Designing a Minibinder Against ParA

The binder covers a surface of strands and adjoining loops on the plasmid partitioning protein ParA from the Pseudomonas syringae group, where nonpolar side chains lie among charged, mostly acidic ones. It is a helical minibinder of 92 residues, and it meets this surface mainly through its second helix.

Target sequence: MSLHLCRIVDGELWIKSQRVCMPYPVDTFLLSGGKVLIRLEPSAGKVFNRNIFAILMTGEVLWQIDESPHGTQADKPFISLCCDDNDQIVVGCWNGVTYAVDAENGEIRVIQFDK

Starting binder: SLTEKEIKELLEEYERTQEEAARYIEILQALGDERSLENLHFAAEYARYAYKNFLGPAPDEKEREHRFETLLKHVRKVKEQIEKYKEKLRAQ

Folding the sequences together gives this model.
């Protein structure tokens, strides 16, 4: 899947000529397994912890990431998103925990607690 | 309580640190060192979020001081990663 099919313009995701509407600006995206994974940046002062979505090339939402069950603070969105050498989706949560994300359903599994 | 001078100094250090991190991210990309790239990128993203939180409204002075210390901590972590990669690059 080619990166030129997807772009972010003024915080909005575009797949070809189709705009995908999200409740907050799209900060970054990556392509994984024929899906577009996006991370939303919530407005300052708003709590929106389930801020990663997988979008099909049709623009349809396949899944929304699970919320982290760890830590006591209310504001714990995912603040980093990458894909490793094994095509594993890795996310960093504001609570300091790093998770692997199941590409088919958005379920999370701890891979590292922060020091 | 935090002084205006302390705040200004941290925010300037943050900006300089993130600019340097961006340069090393480009270098690490060119070298294909994906593990180091991921580590530095993650550290820089944590500092960016801490920066956003610090600039946002705090409910009281304790929370603002906590956010200052959190930003300082993450800026230091980015700097430590940059120094690690400088040493790695010198050793080849």
């Amino acid at each position: 899947m080619s990166l030129h099919l997807c772009r972010i313009v003024d915080g909005e995701l575009w797949i070809k000529s189709q705009r995908v509407c999200m409740p907050y600006p799209v900060d970054t995206f990556l392509l994984s397994g024929g899906k577009v994974l996006i991370r939303l940046e919530p407005s300052a002062g708003k709590v929106f912890n389930r801020n990663i979505f997988a979008i099909l090339m049709t623009g349809e939402v396949l899944w929304q990431i699970d919320e982290s069950p760890h830590g006591t603070q209310a504001d714990k969105p995912f603040i980093s998103l990458c894909c490793d050498d094994n095509d594993q989706i890795v996310v960093g949560c504001w609570n300091g925990v790093t998770y692997a994300v199941d590409a088919e359903n958005g379920e999370i599994r701890v891979i590292q607690f922060d020091k | 309580s935090l002084t205006e001078k302390e705040i200004k100094e941290l925010l300037e250090e943050y900006e300089r640190t993130q600019e340097e991190a961006a340069r090393y991210i480009e270098i690490l990309q060119a070298l294909g060192d994906e593990r180091s790239l991921e580590n530095l990128h993650f550290a820089a993203e944590y500092a960016r979020y801490a920066y956003k939180n610090f600039l946002g409204p705090a409910p009281d002075e304790k929370e603002r001081e906590h956010r200052f210390e959190t930003l300082l901590k993450h800026v230091r972590k980015v700097k430590e990663q940059i120094e690690k990669y400088k040493e790695k690059l010198r050793a080849q």

All structures here are predicted, and every effect comes from comparing modeled interfaces, not from measurement. Each candidate makes two substitutions in the reference, meaning the best design so far, which stays in place unless a candidate beats it.

With K52->L + T70->I, the binder is expected to bind far less tightly than the starting design. Its K52 forms a salt bridge with target E41 and a hydrogen bond to the backbone of target P42, while its T70, on helix 3, rests against target W94. Leucine can form neither bond, a plausible cause, though the candidate has no reliable pose to inspect.

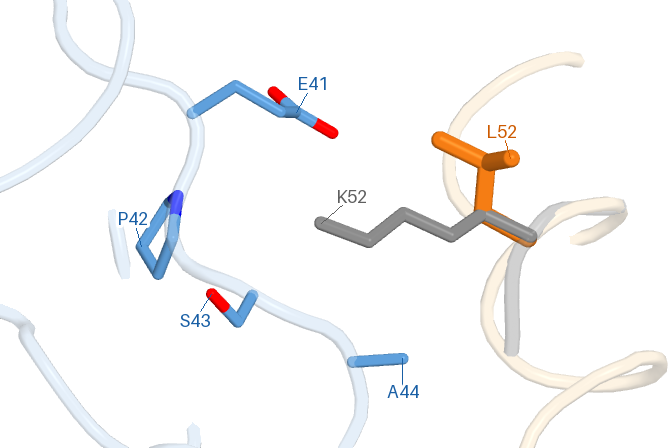
K52->L overlaid on the reference pose near target E41 and P42, with the old side chain gray, the new one orange and the target blue. These views use one predicted model apiece and draw its polar contacts as dashes; the text follows the consensus of the predictions, so the two can differ.

Against the reference, E38->R + E45->G is predicted to be far better. Binder R38 keeps the contact with target C82 and adds V90. Glycine removes a negative charge near target D27, and binder R48 gains a hydrogen bond to the backbone of target I79. Shedding glutamates probably suits this acidic surface, and both substitutions carry forward.

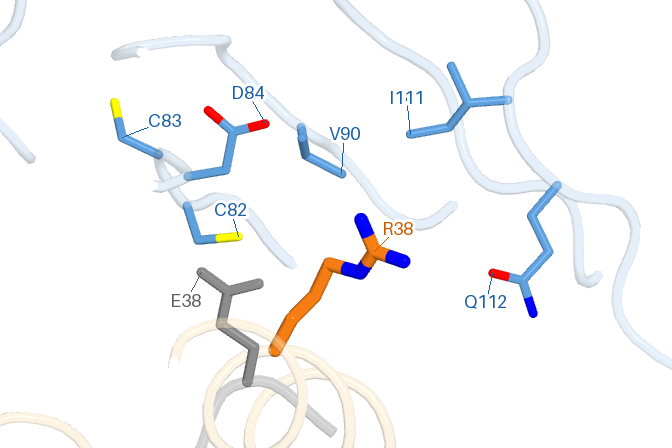
E38->R beside target C82, D84 and V90.

Checked in silico, E34->K + H41->K looks like an upgrade and becomes the reference. Binder E34 puts a like charge near target D85, whereas K34 lies against D85 and forms a salt bridge with target D87. Binder position 41 only grazes the target either way, and binder R48 trades its backbone bond for a salt bridge with target D27. Better charge matching is a likely explanation.

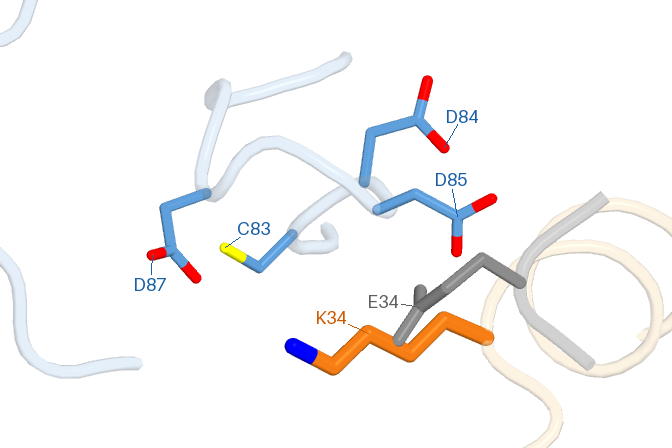
E34->K beside target D84, D85 and D87.

Modeled next is Y49->A + I82->M, which appears to leave binding about the same. Alanine loses the tyrosine's hydrogen bond to target D75 and its contact with P77, but still reaches target I79 and W94. Binder position 82 makes no lasting contact, so the hydrogen bond seems dispensable.

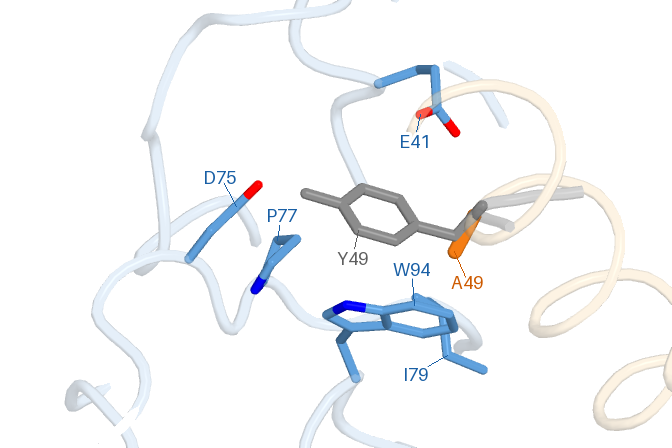
Y49->A beside target D75, P77, I79 and W94.

With Y46->T + R48->I, weaker binding is expected. Binder Y46 sits among target I79, C93, W94 and G96 and hydrogen-bonds to the C93 backbone; the shorter threonine retains only W94. Isoleucine drops the salt bridge to target D27, and binder F42 shifts away from target S80, C82 and V90. Any of these losses could contribute.

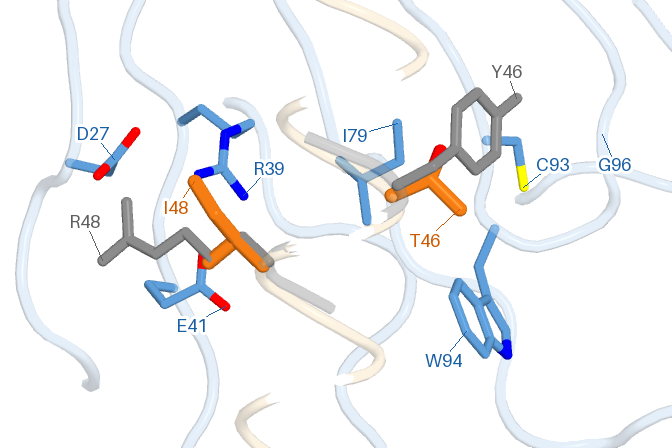
Y46->T + R48->I beside target D27, I79, C93 and W94.

Relative to the reference, G45->E + T70->L is computed to be worse. The restored glutamate meets target S80, and binder R48 loses its salt bridge with target D27, perhaps because the added acid competes for it. Leucine also makes less contact with target W94 than threonine does.

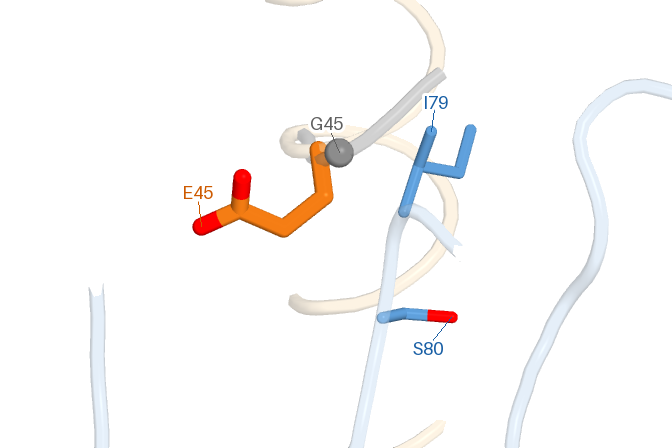
G45->E beside target I79 and S80.

In silico, R35->T + Y49->A looks like a wash. Binder position 35 only brushes target D85 with either side chain, and alanine again keeps target I79 and W94 while giving up D75 and P77.

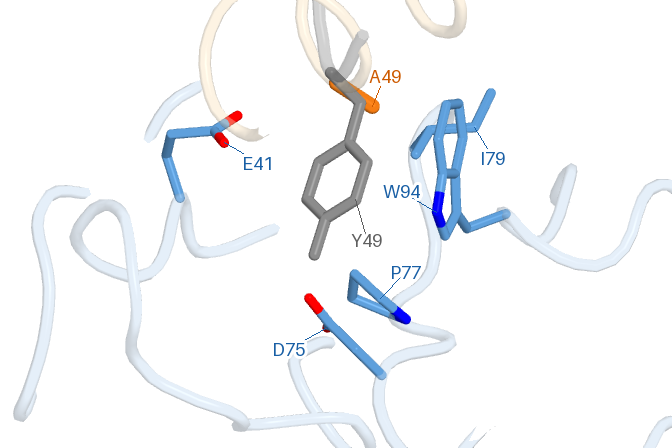
Y49->A near target D75, P77, I79 and W94.

When K34->Q + F42->Y is modeled, it appears to impair binding severely. Glutamine gives up the salt bridge with target D87. Binder F42 spreads over target S80, C82, V90, V91, G92 and T98; tyrosine keeps only G92, moving toward target I79 and bonding to the G96 backbone. The lost charge, the displaced ring or both may be responsible.

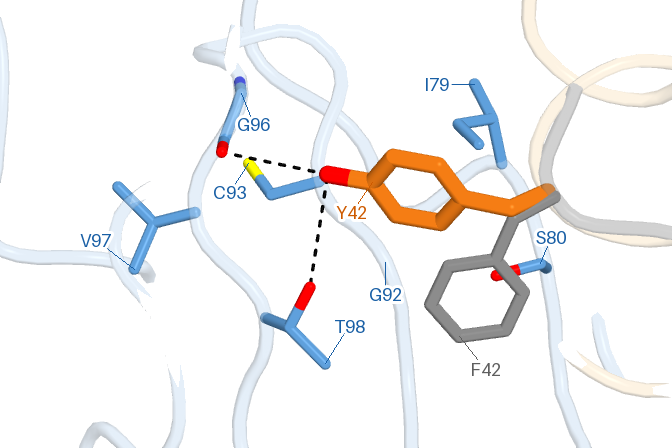
F42->Y beside target I79, G92 and G96.

With R38->Q + N53->Q, the binder is expected to bind about as tightly. Binder Q38 stays against target C82 but lacks the arginine's contact with V90 and salt bridge to D84, suggesting that neither is essential. Binder position 53 remains at the fringe of target D75 and W94.

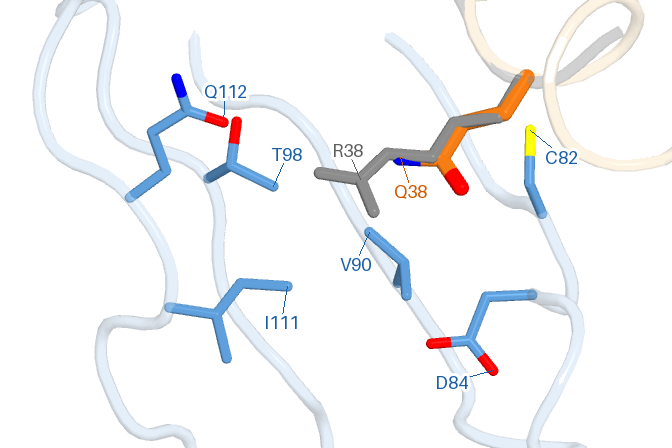
R38->Q beside target C82, D84 and V90.

Compared with the reference, R38->A + A50->I is predicted to be far worse. Unlike glutamine, alanine at binder position 38 scarcely reaches target C82. Isoleucine adds bulk where binder A50 already meets target W94, and binder F42 loses target S80, C82 and V90. A gap at one site or crowding at the other may unseat the helix.

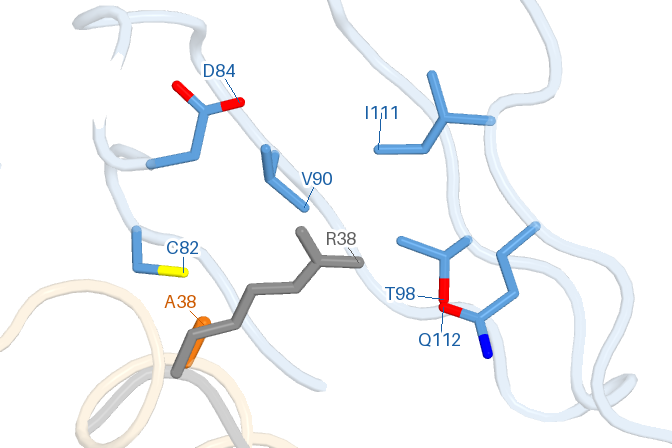
R38->A beside target C82, D84 and V90.

Checked computationally, R35->K + R48->G makes little difference. Binder position 35 loses only a marginal contact with target D85. Glycine removes the salt bridge to target D27, but also a positive charge near target R39, and these effects may offset each other.

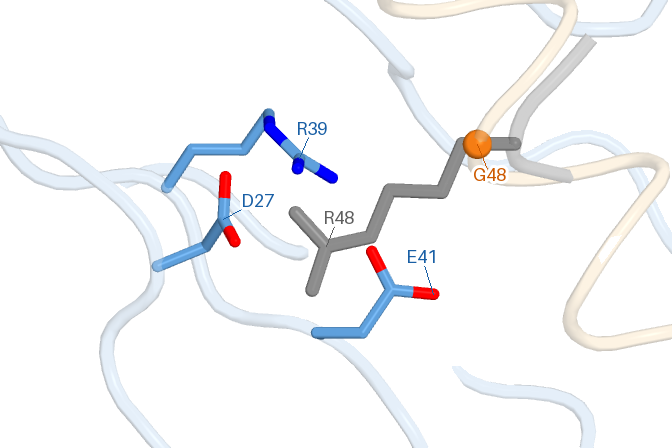
R48->G beside target D27, R39 and E41.

The modeled pair K34->R + F42->D appears to leave binding largely unaffected. Binder R34 keeps the salt bridge with target D87 and adds a hydrogen bond to the backbone of target D84. Aspartate exchanges the phenyl ring's broad contact for a hydrogen bond to target S80. Either the new bonds compensate, or the ring matters less than its footprint suggests.

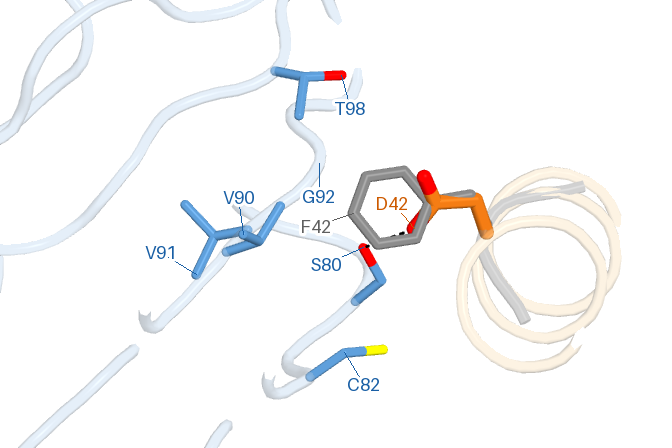
F42->D beside target S80, C82 and V90.

With R48->L + K52->Q, much weaker binding is expected. Leucine loses the salt bridge to target D27, and glutamine only skims target E41, without the lysine's salt bridge or its bond to the P42 backbone. Since glycine is tolerated at binder position 48, losing K52 is the likelier cause.

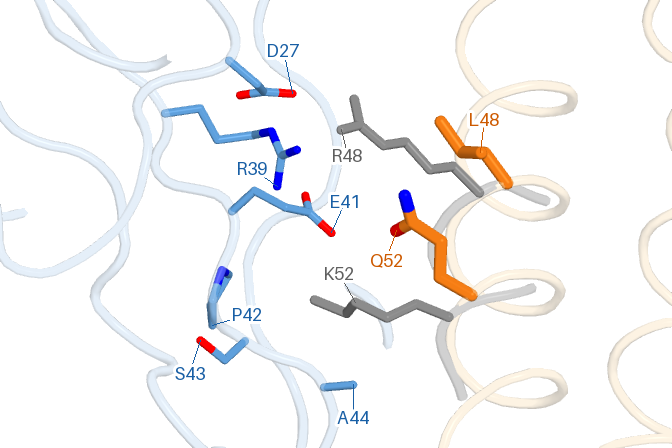
R48->L + K52->Q beside target D27, E41 and P42.

Set against the reference, Y49->Q + G56->V is predicted to be better, and both substitutions carry forward. Glutamine lets go of target D75 but keeps P77, I79 and W94. Valine, in a binder loop, settles against target A44, which glycine hardly reaches, and binder K41 now meets target C82. The added nonpolar contact may help, though neither substitution is tested alone.

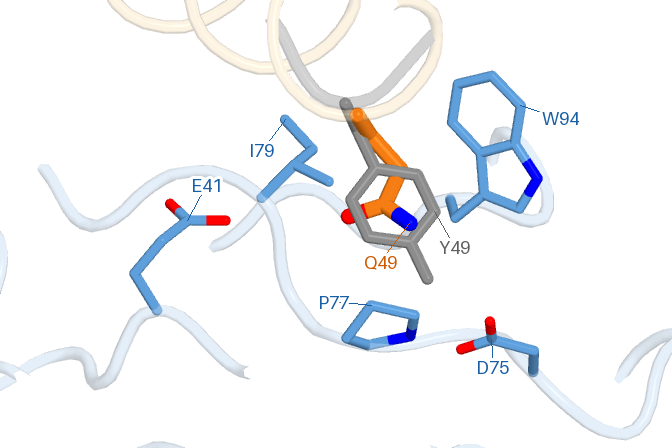
Y49->Q beside target D75, P77, I79 and W94.

In silico, K41->Y + Q49->L looks like a large downgrade. Tyrosine loses the lysine's contact with target C82 and only grazes S80, also removing a positive charge. Leucine touches the same target residues as glutamine, so the contacts do not explain any cost at binder position 49.

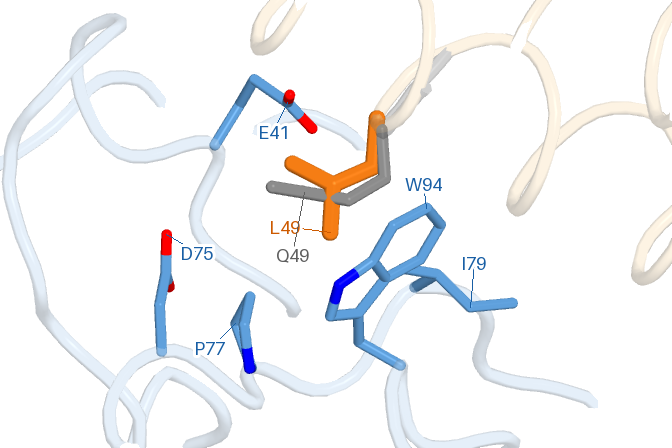
Q49->L beside target P77, I79 and W94.

Modeling Y46->F + K52->E suggests severely impaired binding. No dependable pose emerges, so we reason from the reference. Phenylalanine lacks the hydroxyl that presumably bonds to the backbone of target C93, and glutamate would face target E41 with a like charge.

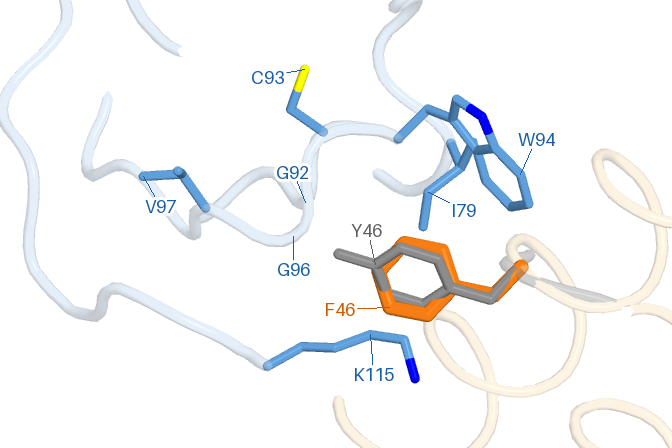
Y46->F overlaid on the reference pose near target I79, C93 and W94.

With Y46->T + K52->Y, the binder is expected to bind far less tightly. Its placement is uncertain, but threonine is probably too short to reach target C93, and tyrosine cannot replace the salt bridge to target E41.

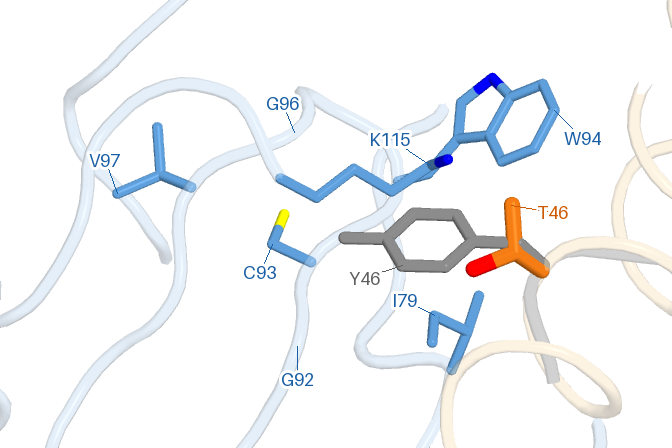
Y46->T overlaid on the reference pose near target I79, C93 and W94.

Next to the reference, A50->M + K52->E is computed to be far worse. The model again cannot place the binder with confidence. Methionine might crowd target W94, but the common thread is binder K52: every candidate that replaces it fares far worse, whatever the accompanying substitution.

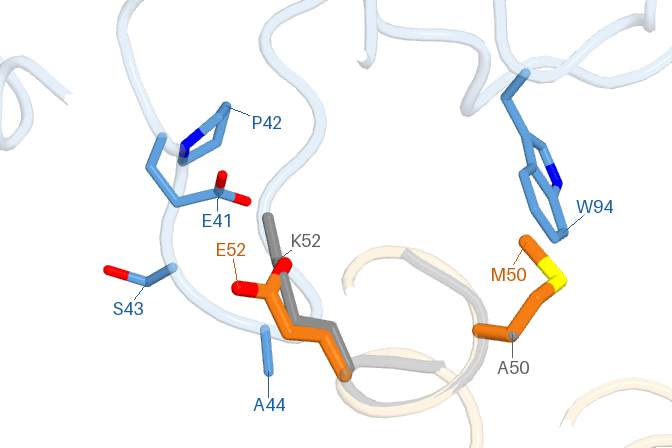
A50->M + K52->E overlaid on the reference pose near target E41, P42 and W94.

Checked in silico, R35->K + R48->V looks about equivalent. In this reference, binder R48 forms salt bridges with target D27 and E41 and bonds to the I79 backbone, while valine merely brushes E41. Binder position 35 stays peripheral. Relief of repulsion from target R39 may balance the losses, but the contacts alone do not account for the result.

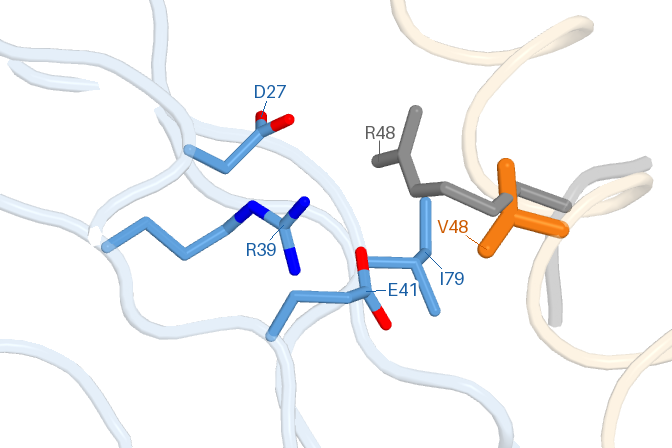
R48->V beside target D27, R39, E41 and I79.

The best design overall carries E34->K + E38->R + H41->K + E45->G + Y49->Q + G56->V. It is predicted to bind far better than the start, with a confidently modeled interface.

Final binder: SLTEKEIKELLEEYERTQEEAARYIEILQALGDKRSLRNLKFAAGYARQAYKNFLVPAPDEKEREHRFETLLKHVRKVKEQIEKYKEKLRAQ

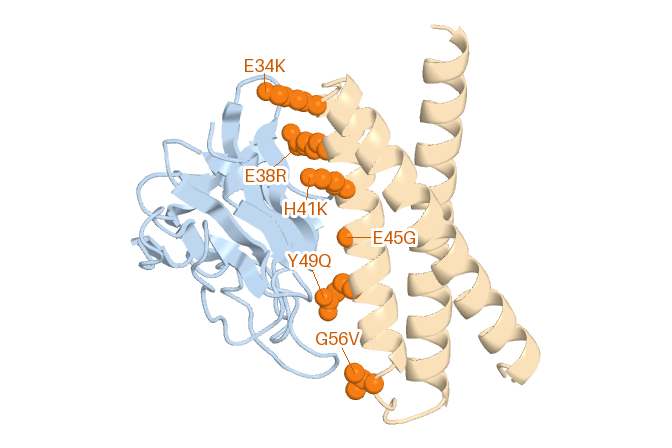
The final complex, with the target pale blue, the binder pale orange and side chains that differ from the start as orange spheres.

On this target, the predictions most consistently favor lysine at binder position 52, facing target E41 and the P42 backbone, and tyrosine at 46, against target I79, C93 and W94. Because substitutions come in pairs, each such preference is an inference. Elsewhere on the binder, they favor lysine or arginine at 34 near target D87, arginine or glutamine at 38 and lysine at 41 over target C82, glycine at 45, and small residues, A50 and T70, against target W94. Binder Q49 and V56 are favored together. Binder F42 covers the strand surface broadly, although aspartate is tolerated there alongside R34, and binder positions 35 and 48 appear permissive.

The predictions argue against replacing binder K52 or Y46, placing glutamates near the target's acidic residues, and adding bulk at binder position 50. Tyrosine at binder position 41 or 42 also calls for caution, since each appears only in a candidate predicted to be far worse.